The surface this nanobody covers runs along a stretch of β-strand, across neighbouring helices and out onto several loops of an SCP domain-containing protein from rosids. It offers exposed backbone, aromatic side chains and scattered acidic groups.

Target sequence: MDNSIGPYGENLAEGYGQMDVVDVVKFWASEKPHYDYKSNSCVDDECLHYTQIVWSTSVHVGCGRIKCENGWLFVICSYDPPGNIEGQRPYQKKIQ

Starting nanobody: EVQLVESGGGLVQPGGSLRLSCAASGRTRRIFQMAWFRQAPGQEREFVAGIRSINGNTLYADSVRGRFTNSRDNSKNTLYLQMNSLRAEDTAVYYCAAFPPVVRSGNSGPEGLRYWGQGTLVTVSS

Here is the predicted structure of the unmutated complex.
Amino acid sequence: MDNSIGPYGENLAEGYGQMDVVDVVKFWASEKPHYDYKSNSCVDDECLHYTQIVWSTSVHVGCGRIKCENGWLFVICSYDPPGNIEGQRPYQKKIQ
Amino acid sequence: EVQLVESGGGLVQPGGSLRLSCAASGRTRRIFQMAWFRQAPGQEREFVAGIRSINGNTLYADSVRGRFTNSRDNSKNTLYLQMNSLRAEDTAVYYCAAFPPVVRSGNSGPEGLRYWGQGTLVTVSS
């Protein structure tokens, strides 16, 4: 087993030119309306960037902007412990 | 799994105009940025123009600012490049690109960070 990758969850985006980390995070978080708590599933669109952001047991997050050749940029946020574990919810609702 | 198809290239005189189109299909709702790149013979692909989905902001290379306009029709999932005041140095194959976001957990399988079309040729010549 190769140990080159840690046990982190990751949200990634790539682009060209300036990339504001706040705008990228807003883009990921815009998935919120597609998460259905009752069924614990994504409906009508992807939602796993959002569920990783709000994953209650992911208590450490680090984000970076990495400049690559020819003006390409990556924004990476890493979550520790990783979230998006199959069969688990990102959080528990307090009041029903 | 985004597919991109460019069209609208052709032969045009210096000072002329062309409008390129890029039709996107597949999982297009979650694309952070779409862009145009171009490649002349013997050169690397260079950025031309981009548009961000979250705010619609457009980005332009200095060499095309004021002459090219990037826009998107969300109802058709189509990116446009209006090219005015064309010059011989604008001759290139123009490529549409899309950059969807990716989420991973550990050693999950790879997903593409960049999708490219096959290109459309623009020739600016007398």
């Amino acid at each position: 087993m190769d140990n080159s990758i840690g046990p982190y969850g990751e949200n990634l985006a790539e682009g060209y030119g300036q990339m504001d980390v706040v705008d990228v995070v807003k883009f990921w978080a815009s998935e919120k309306p597609h998460y259905d708590y009752k069924s614990n599933s994504c409906v009508d669109d992807e939602c796993l960037h959002y569920t990783q952001i709000v994953w209650s047991t992911s208590v450490h997050v680090g984000c970076g902007r990495i400049k690559c050749e020819n003006g390409w940029l990556f924004v990476i946020c890493s979550y520790d412990p990783p979230g998006n574990i199959e069969g688990q919810r990102p959080y528990q609702k307090k009041i029903q | 799994e985004v597919q991109l198809v460019e069209s609208g290239g052709g032969l045009v005189q210096p000072g002329g105009s062309l409008r390129l189109s890029c039709a996107a299909s597949g999982r297009t709702r979650r694309i952070f940025q779409m862009a145009w790149f171009r490649q002349a013979p013997g050169q690397e692909r260079e950025f031309v123009a981009g548009i961000r989905s979250i705010n619609g902001n457009t980005l332009y290379a200095d060499s095309v600012r004021g002459r090219f306009t990037n826009s998107r029709d969300n109802s058709k999932n189509t990116l446009y490049l209006q090219m005015n005041s064309l010059r011989a140095e604008d001759t290139a194959v123009y490529y549409c690109a899309a950059f969807p976001p990716v989420v991973r957990s550990g050693n999950s399988g790879p997903e593409g960070l960049r999708y490219w079309g096959q290109g459309t040729l623009v020739t600016v010549s007398s």

Residues are numbered sequentially along each chain, without an antibody numbering scheme. At the start, CDR3 lies along the target's E10 to E14, CDR1 meets the helix bearing F27 and the acidic D45 and E46, and framework aromatics cover the target's Y16 and W72. All structures and binding effects here come from prediction, not measurement. Each variant is compared with the parent, the best design up to that point, and mutated positions always belong to the binder.

What's the likely effect of V to A at position 102? Likely a gain in binding, and this variant becomes the parent. Both residues at this CDR3 position rest on the target's L12 and use their backbone to hydrogen-bond with its backbone and with H49. The contacts do not explain the gain, though a smaller side chain may fit more easily where the chains run so close.

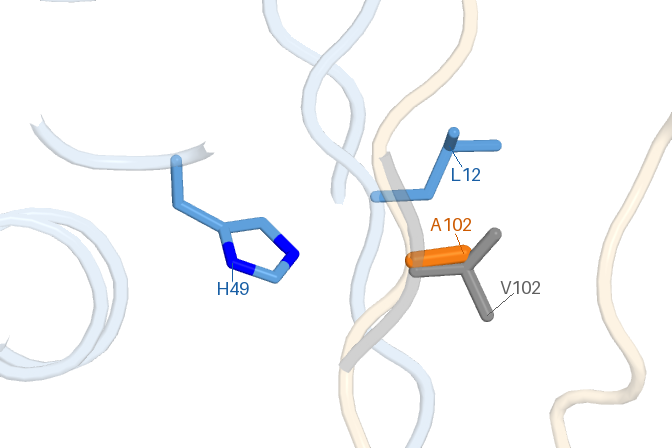
V to A at position 102 beside the target's L12 and H49, with the old side chain gray, the new one orange and target residues blue. Only one of the repeated predictions is pictured each time, with dashes for its possible hydrogen bonds; only those that persist from model to model count as bonds in the text.

Does I to V at position 54 improve recognition of the target? No, predicted recognition is about the same, so the parent stays. This CDR2 isoleucine touches the target's K26 and F27, while the shorter valine reaches only F27. The K26 contact seems to matter little.

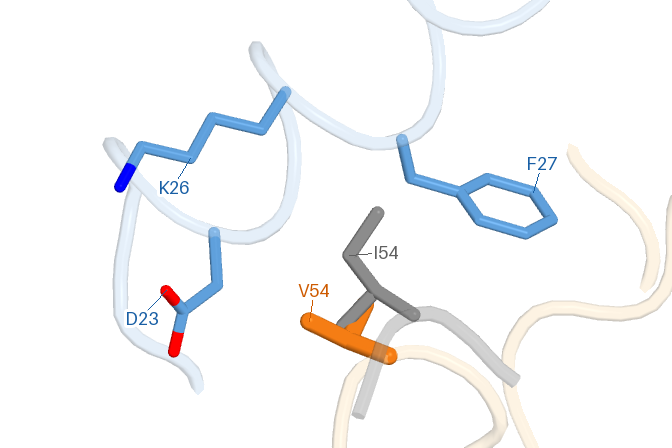
I to V at position 54, near the target's D23, K26 and F27.

Assume F to I at position 32, F to S at 99 and L to F at 113 are introduced. Is binding predicted to drop? Yes, sharply. In the parent, F32 of CDR1 covers the target's M19, V24 and F27, while in CDR3, F99 meets G15 and W72 and L113 meets E14 and F74. The variant cannot be placed reliably on the target. Losing aromatic packing is a plausible cause, but the mutations cannot be judged separately.

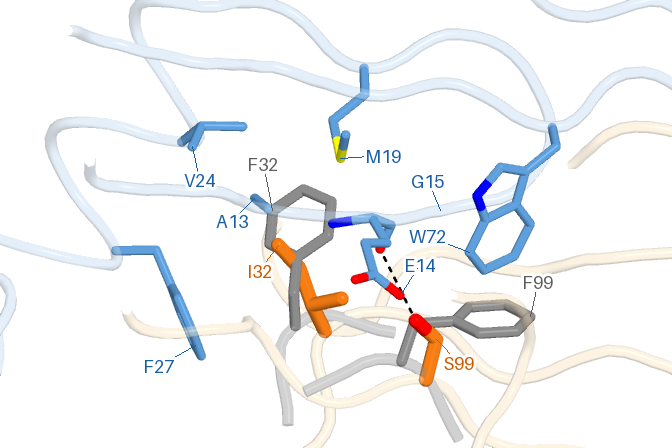
F to I at position 32 and F to S at 99, with the target's M19, V24, F27 and W72.

Should R to E at position 29, A to K at 102 and S to N at 105 be considered a gain-of-binding variant? No, it is predicted to lose binding, and its placement is uncertain. Glutamate would put a negative charge where CDR1's R29 meets the target's D45, and lysine may crowd the spot beside the target's L12. S105 only grazes the target. Any of the three could contribute.

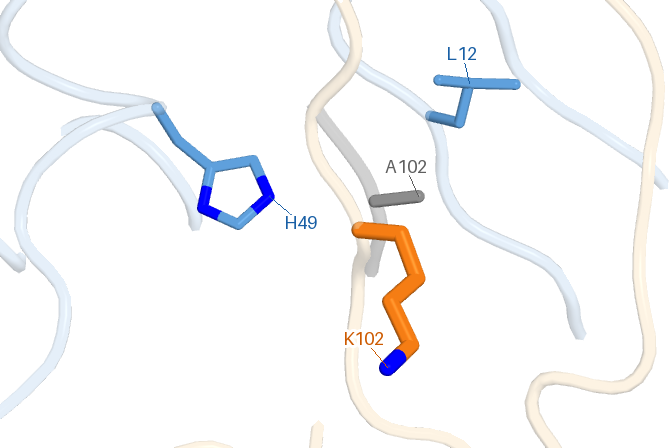
A to K at position 102, beside the target's L12 and H49.

What's the binding outcome of Q to W at position 33? A large predicted reduction. The CDR1 glutamine hydrogen-bonds to the backbone of the target's Y16. No dependable model of the tryptophan complex emerges, but a bulky ring probably cannot fit this site while preserving that bond.

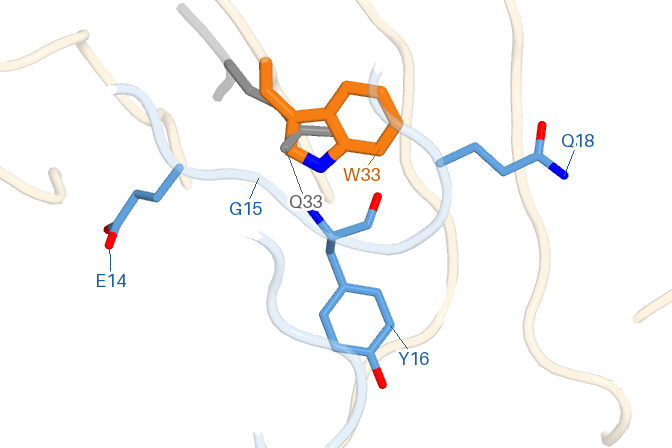
Q to W at position 33, near the target's E14, G15, Y16 and Q18.

After F to Y at position 32, I to V at 54 and N to Y at 107, does binding go down? No, it is predicted to go up, and all three mutations pass into the new parent. Y32 keeps the aromatic cover over the target's M19, V24 and F27. In CDR3, Y107 reaches the target's P7, where asparagine had no lasting contact, although the binder's R52 loses its bond to the Y16 backbone. Since V54 was neutral alone, one or both tyrosines probably account for the gain.

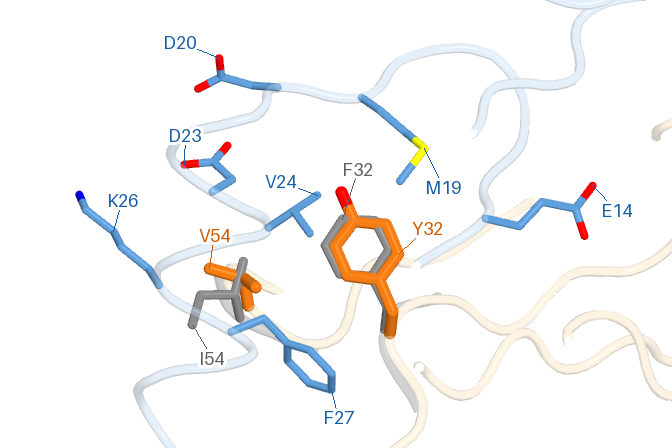
F to Y at position 32 and I to V at 54, with the target's M19, V24, K26 and F27.

What is S to T at position 105 likely to do? It likely strengthens binding, and it is carried forward. Serine in this part of CDR3 brushes the target's Y8 and G9, and threonine just as lightly brushes P7 and Y8. Such faint contacts leave the gain unexplained, though a branched side chain might steady the loop.

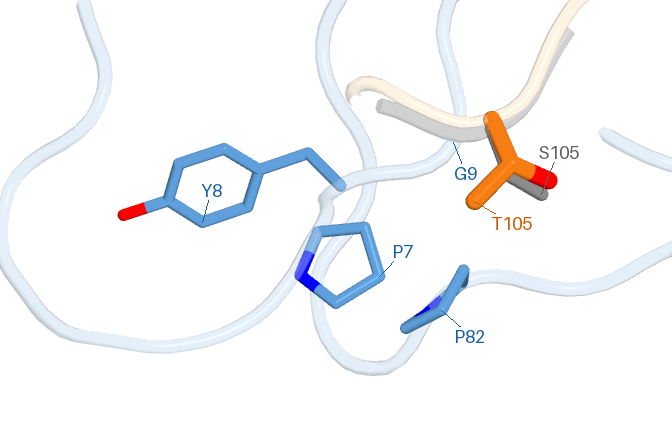
S to T at position 105, near the target's P7, Y8, G9 and P82.

Do R to K at position 30 and Y to M at 32 confer improved recognition? No, predicted recognition is much worse. In CDR1, R30 hydrogen-bonds to the target's S30 and F27 backbone and lies against E31 and D45, whereas lysine only skims the area. Methionine keeps the target's V24 and F27 but misses M19. Either loss could matter, and a new contact from the binder's R52 to Q18 evidently does not compensate.

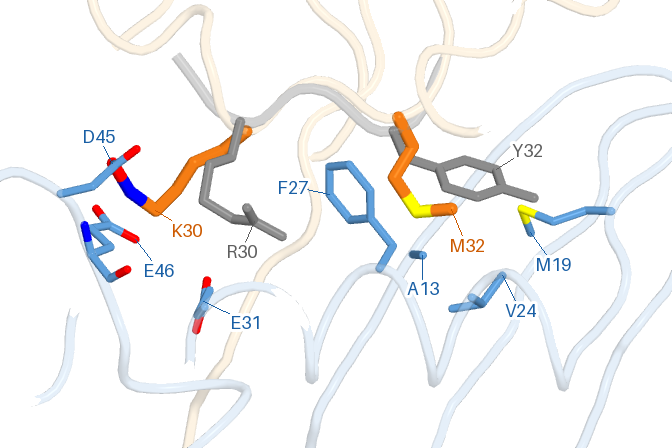
R to K at position 30 and Y to M at 32, with the target's M19, V24, F27, E31 and D45.

Suppose N to R at position 57, P to N at 100 and P to A at 101 are introduced. Is binding predicted to fall? No, it is predicted to rise, making this the parent. N100 in CDR3 forms a backbone hydrogen bond with the target's E14. Proline has no amide hydrogen to donate, so replacing it plausibly extends the pairing along the strand. A101 keeps the target's F27 and H49 but gives up W28, and position 57 in CDR2 has no stable contact before or after. The binder's R30 also trades its S30 and D45 contacts for a salt bridge with E46. No mutation can be credited alone.

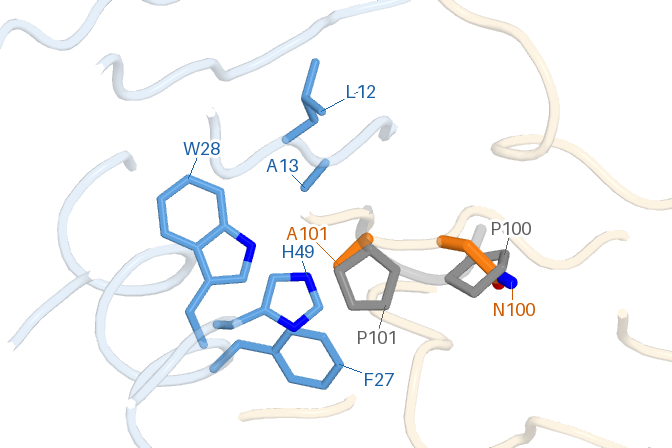
P to N at position 100 and P to A at 101, with the target's L12, A13, F27, W28 and H49.

Does the variant with R to K at position 29, L to I at 113 and R to F at 114 count as a gain of binding? No, it is a predicted loss. K29 still touches the target's D45 but lacks arginine's salt bridge. In CDR3, F114 stays against the target's W72 but cannot pair with E14, while I113 retains leucine's contacts. The lost charge pairs are a reasonable explanation, even though the binder's R104 gains one with E10.

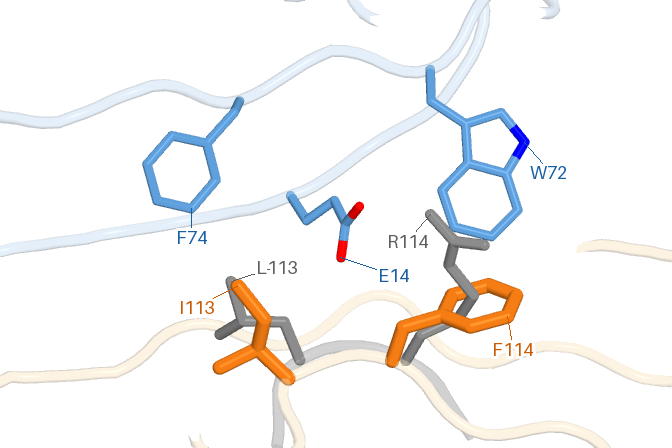
L to I at position 113 and R to F at 114, with the target's E14, W72 and F74.

How does binding fare with R to F at position 30, N to H at 55 and R to S at 104? The prediction is a steep reduction. F30 touches the target's E46 and H49 but forfeits the salt bridge. H55 in CDR2 loses asparagine's hydrogen bond to the target's D23. S104 in CDR3 keeps the backbone bond to the target's E10 but no longer reaches L12. Each gives something up, so the cost may be shared.

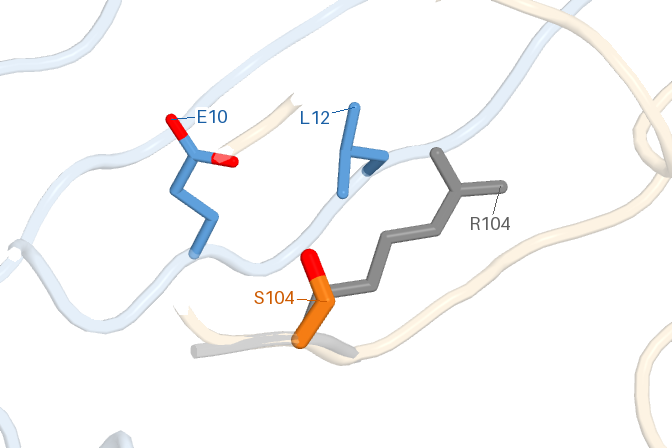
R to S at position 104, beside the target's E10 and L12.

After R to K at position 30, R to V at 104 and T to I at 105, does binding go down? Yes, a long way in the prediction. Yet K30 preserves the salt bridge to the target's E46, V104 still meets E10 and L12, and I105 gains a contact with N84. The trouble may lie nearby: the binder's G106 loses its backbone bond to Y8, its A101 leaves H49, and its E111 approaches the like-charged E46. Together these suggest that CDR3 sits less well.

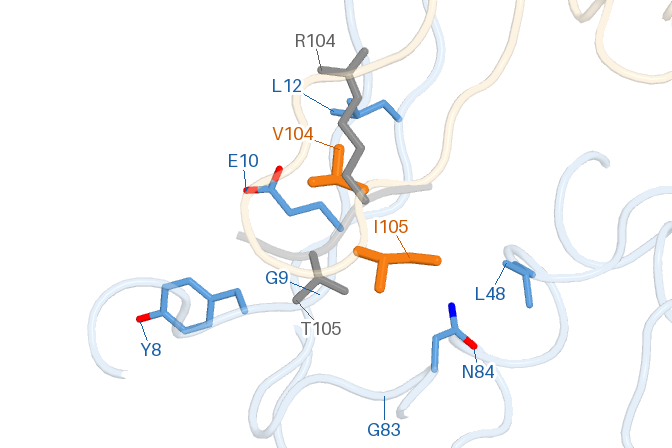
R to V at position 104 and T to I at 105, with the target's Y8, E10, L12 and N84.

What's the likely effect of I to W at position 31 and Y to V at 32? Likely a large loss in binding. Tryptophan, like isoleucine, only grazes the target's F27. Valine keeps F27 but falls short of M19 and V24, which the tyrosine ring covers. The binder's R29 also loses its salt bridge to D45 as CDR1 contacts shift. This fits a preference for an aromatic at 32, although W31 may share the blame.

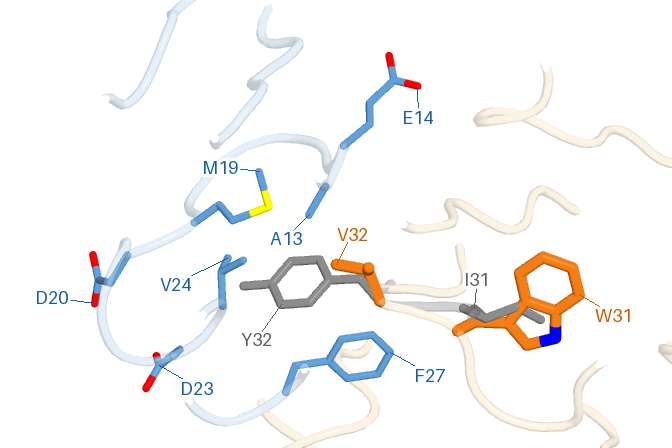
I to W at position 31 and Y to V at 32, with the target's M19, V24 and F27.

Does R to S at position 30 improve recognition? No, recognition is predicted to worsen. Arginine lies against the target's E46 and forms a salt bridge with it, while the short, neutral serine hardly reaches E46 or F27. With nothing else mutated, that lost pairing is the likely cause.

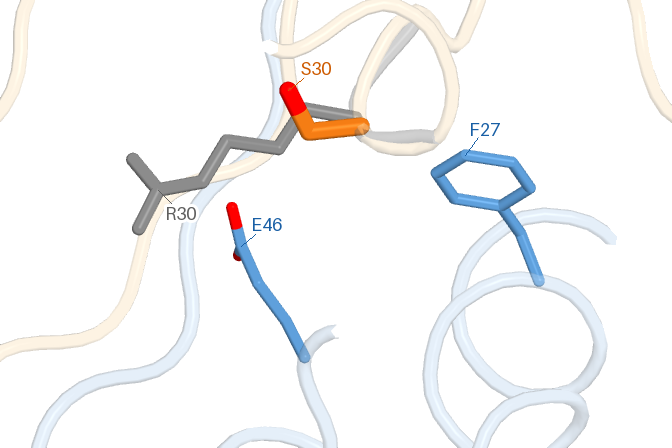
R to S at position 30, near the target's F27 and E46.

Assume A to T at position 102 is introduced. Is binding predicted to drop? Yes, it is. Threonine keeps alanine's contacts with the target's L12 and H49, and the binder's R104 even gains a salt bridge to E10, so the contacts offer no reason. However, threonine is branched like valine, and both trail alanine, which suggests limited room here.

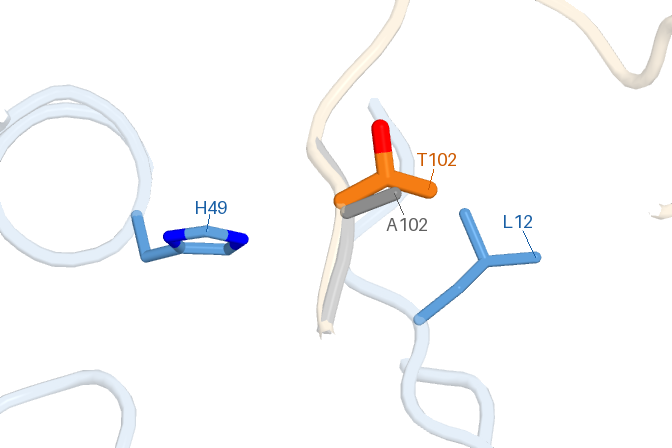
A to T at position 102, beside the target's L12 and H49.

Should R to S at position 30 with G to I at 106 be considered a gain-of-binding variant? Yes, it is predicted to gain binding, and it becomes the parent. S30 again gives up the target's E46 salt bridge. In CDR3, I106 exchanges glycine's backbone bond to the target's Y8 for nonpolar packing against P7, P82 and I85. The binder's R104 now pairs with E10, and its Y107 bonds to the E86 backbone. Because S30 alone was unfavorable in the same parent, the credit points to I106, which probably fills a hydrophobic patch that glycine leaves bare.

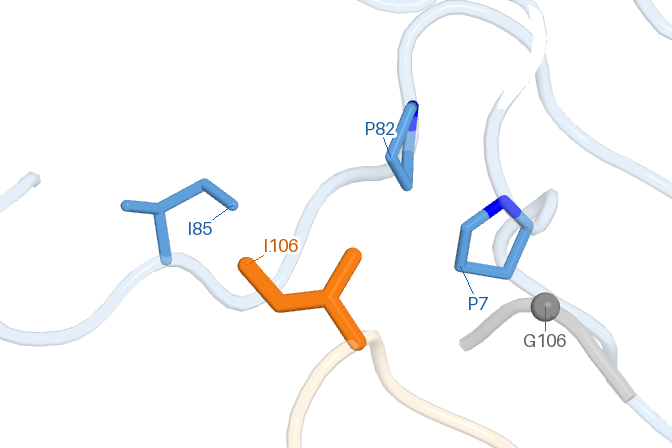
G to I at position 106 with the target's P7, P82 and I85, the old binder laid onto the new pose.

What's the binding outcome of R to T at position 104 and Y to R at 107? A large predicted reduction. T104 keeps the backbone bond to the target's E10 but loses the salt bridge. R107 gains a salt bridge with the target's E86, at the expense of tyrosine's packing and bond to that residue's backbone. The binder's I106 also slips off I85. The new charge pair apparently cannot offset these losses.

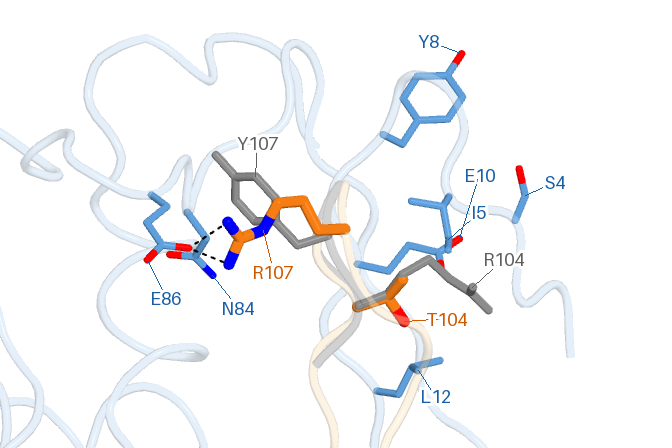
R to T at position 104 and Y to R at 107, with the target's E10, L12, N84 and E86.

With V to M at position 103 and L to R at 113, does binding go down? Yes, it is predicted to fall steeply, leaving no trustworthy arrangement of the complex. In the parent's CDR3, V103 nestles against the target's L48 and H49, and L113 against A13, E14 and F74. A longer side chain at 103 or a charge next to F74 could spoil the fit, but their effects are not separated.

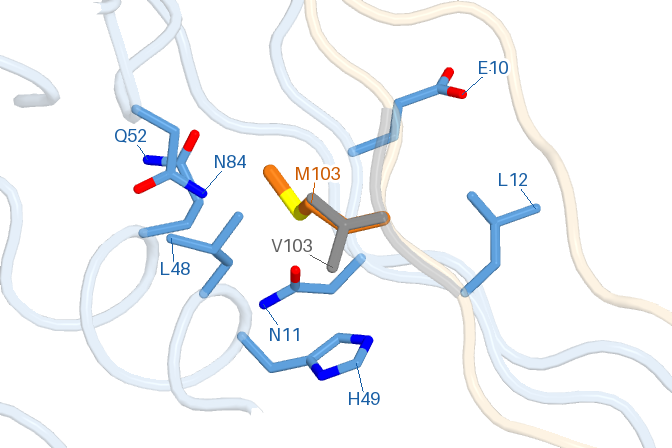
V to M at position 103, with the target's L12, L48 and H49.

The best design overall is the variant that introduced S30 and I106. It also carries Y32, V54, R57, N100, A101, A102, T105 and Y107, has a confidently modelled interface, and is predicted to bind far better than the starting nanobody.

Final sequence: EVQLVESGGGLVQPGGSLRLSCAASGRTRSIYQMAWFRQAPGQEREFVAGIRSVNGRTLYADSVRGRFTNSRDNSKNTLYLQMNSLRAEDTAVYYCAAFNAAVRTIYSGPEGLRYWGQGTLVTVSS

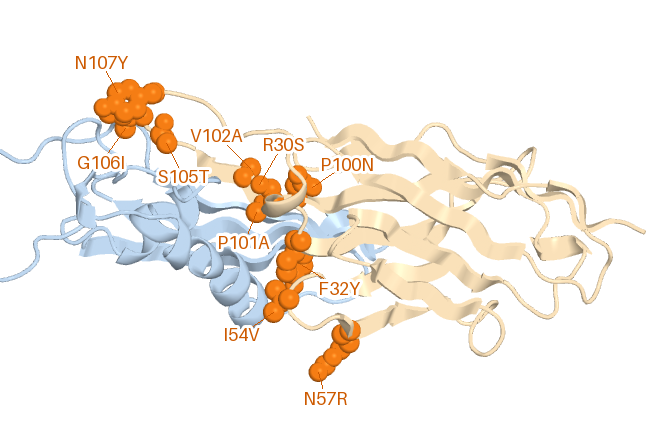
The whole final complex, with the target pale blue, the binder pale orange and side chains that differ from the start as orange spheres.

What does this target want from a binder? The predictions favor a CDR3 that pairs its backbone with the target's E10, L12 and E14 through binder positions 104, 102 and 100. Position 102 does best as small alanine, 105 prefers threonine to serine, and isoleucine at 106 suits the target's P7, P82 and I85. Glutamine at 33 bonds to the target's Y16 backbone, beside framework aromatics that cover Y16 and W72.

With less certainty, since these positions changed only in combinations, the predictions favor aromatics at binder positions 32, 99 and 107, valine at 103, leucine at 113, and no proline at 100. They also favor arginines at 29, 104 and 114, facing the target's D45, E10 and E14. Arginine at 30 beats serine when compared alone, though the best design manages without it. The changes to avoid are added bulk at 33 or 102, shrinking the aromatics, and giving up charge pairs without good packing in return.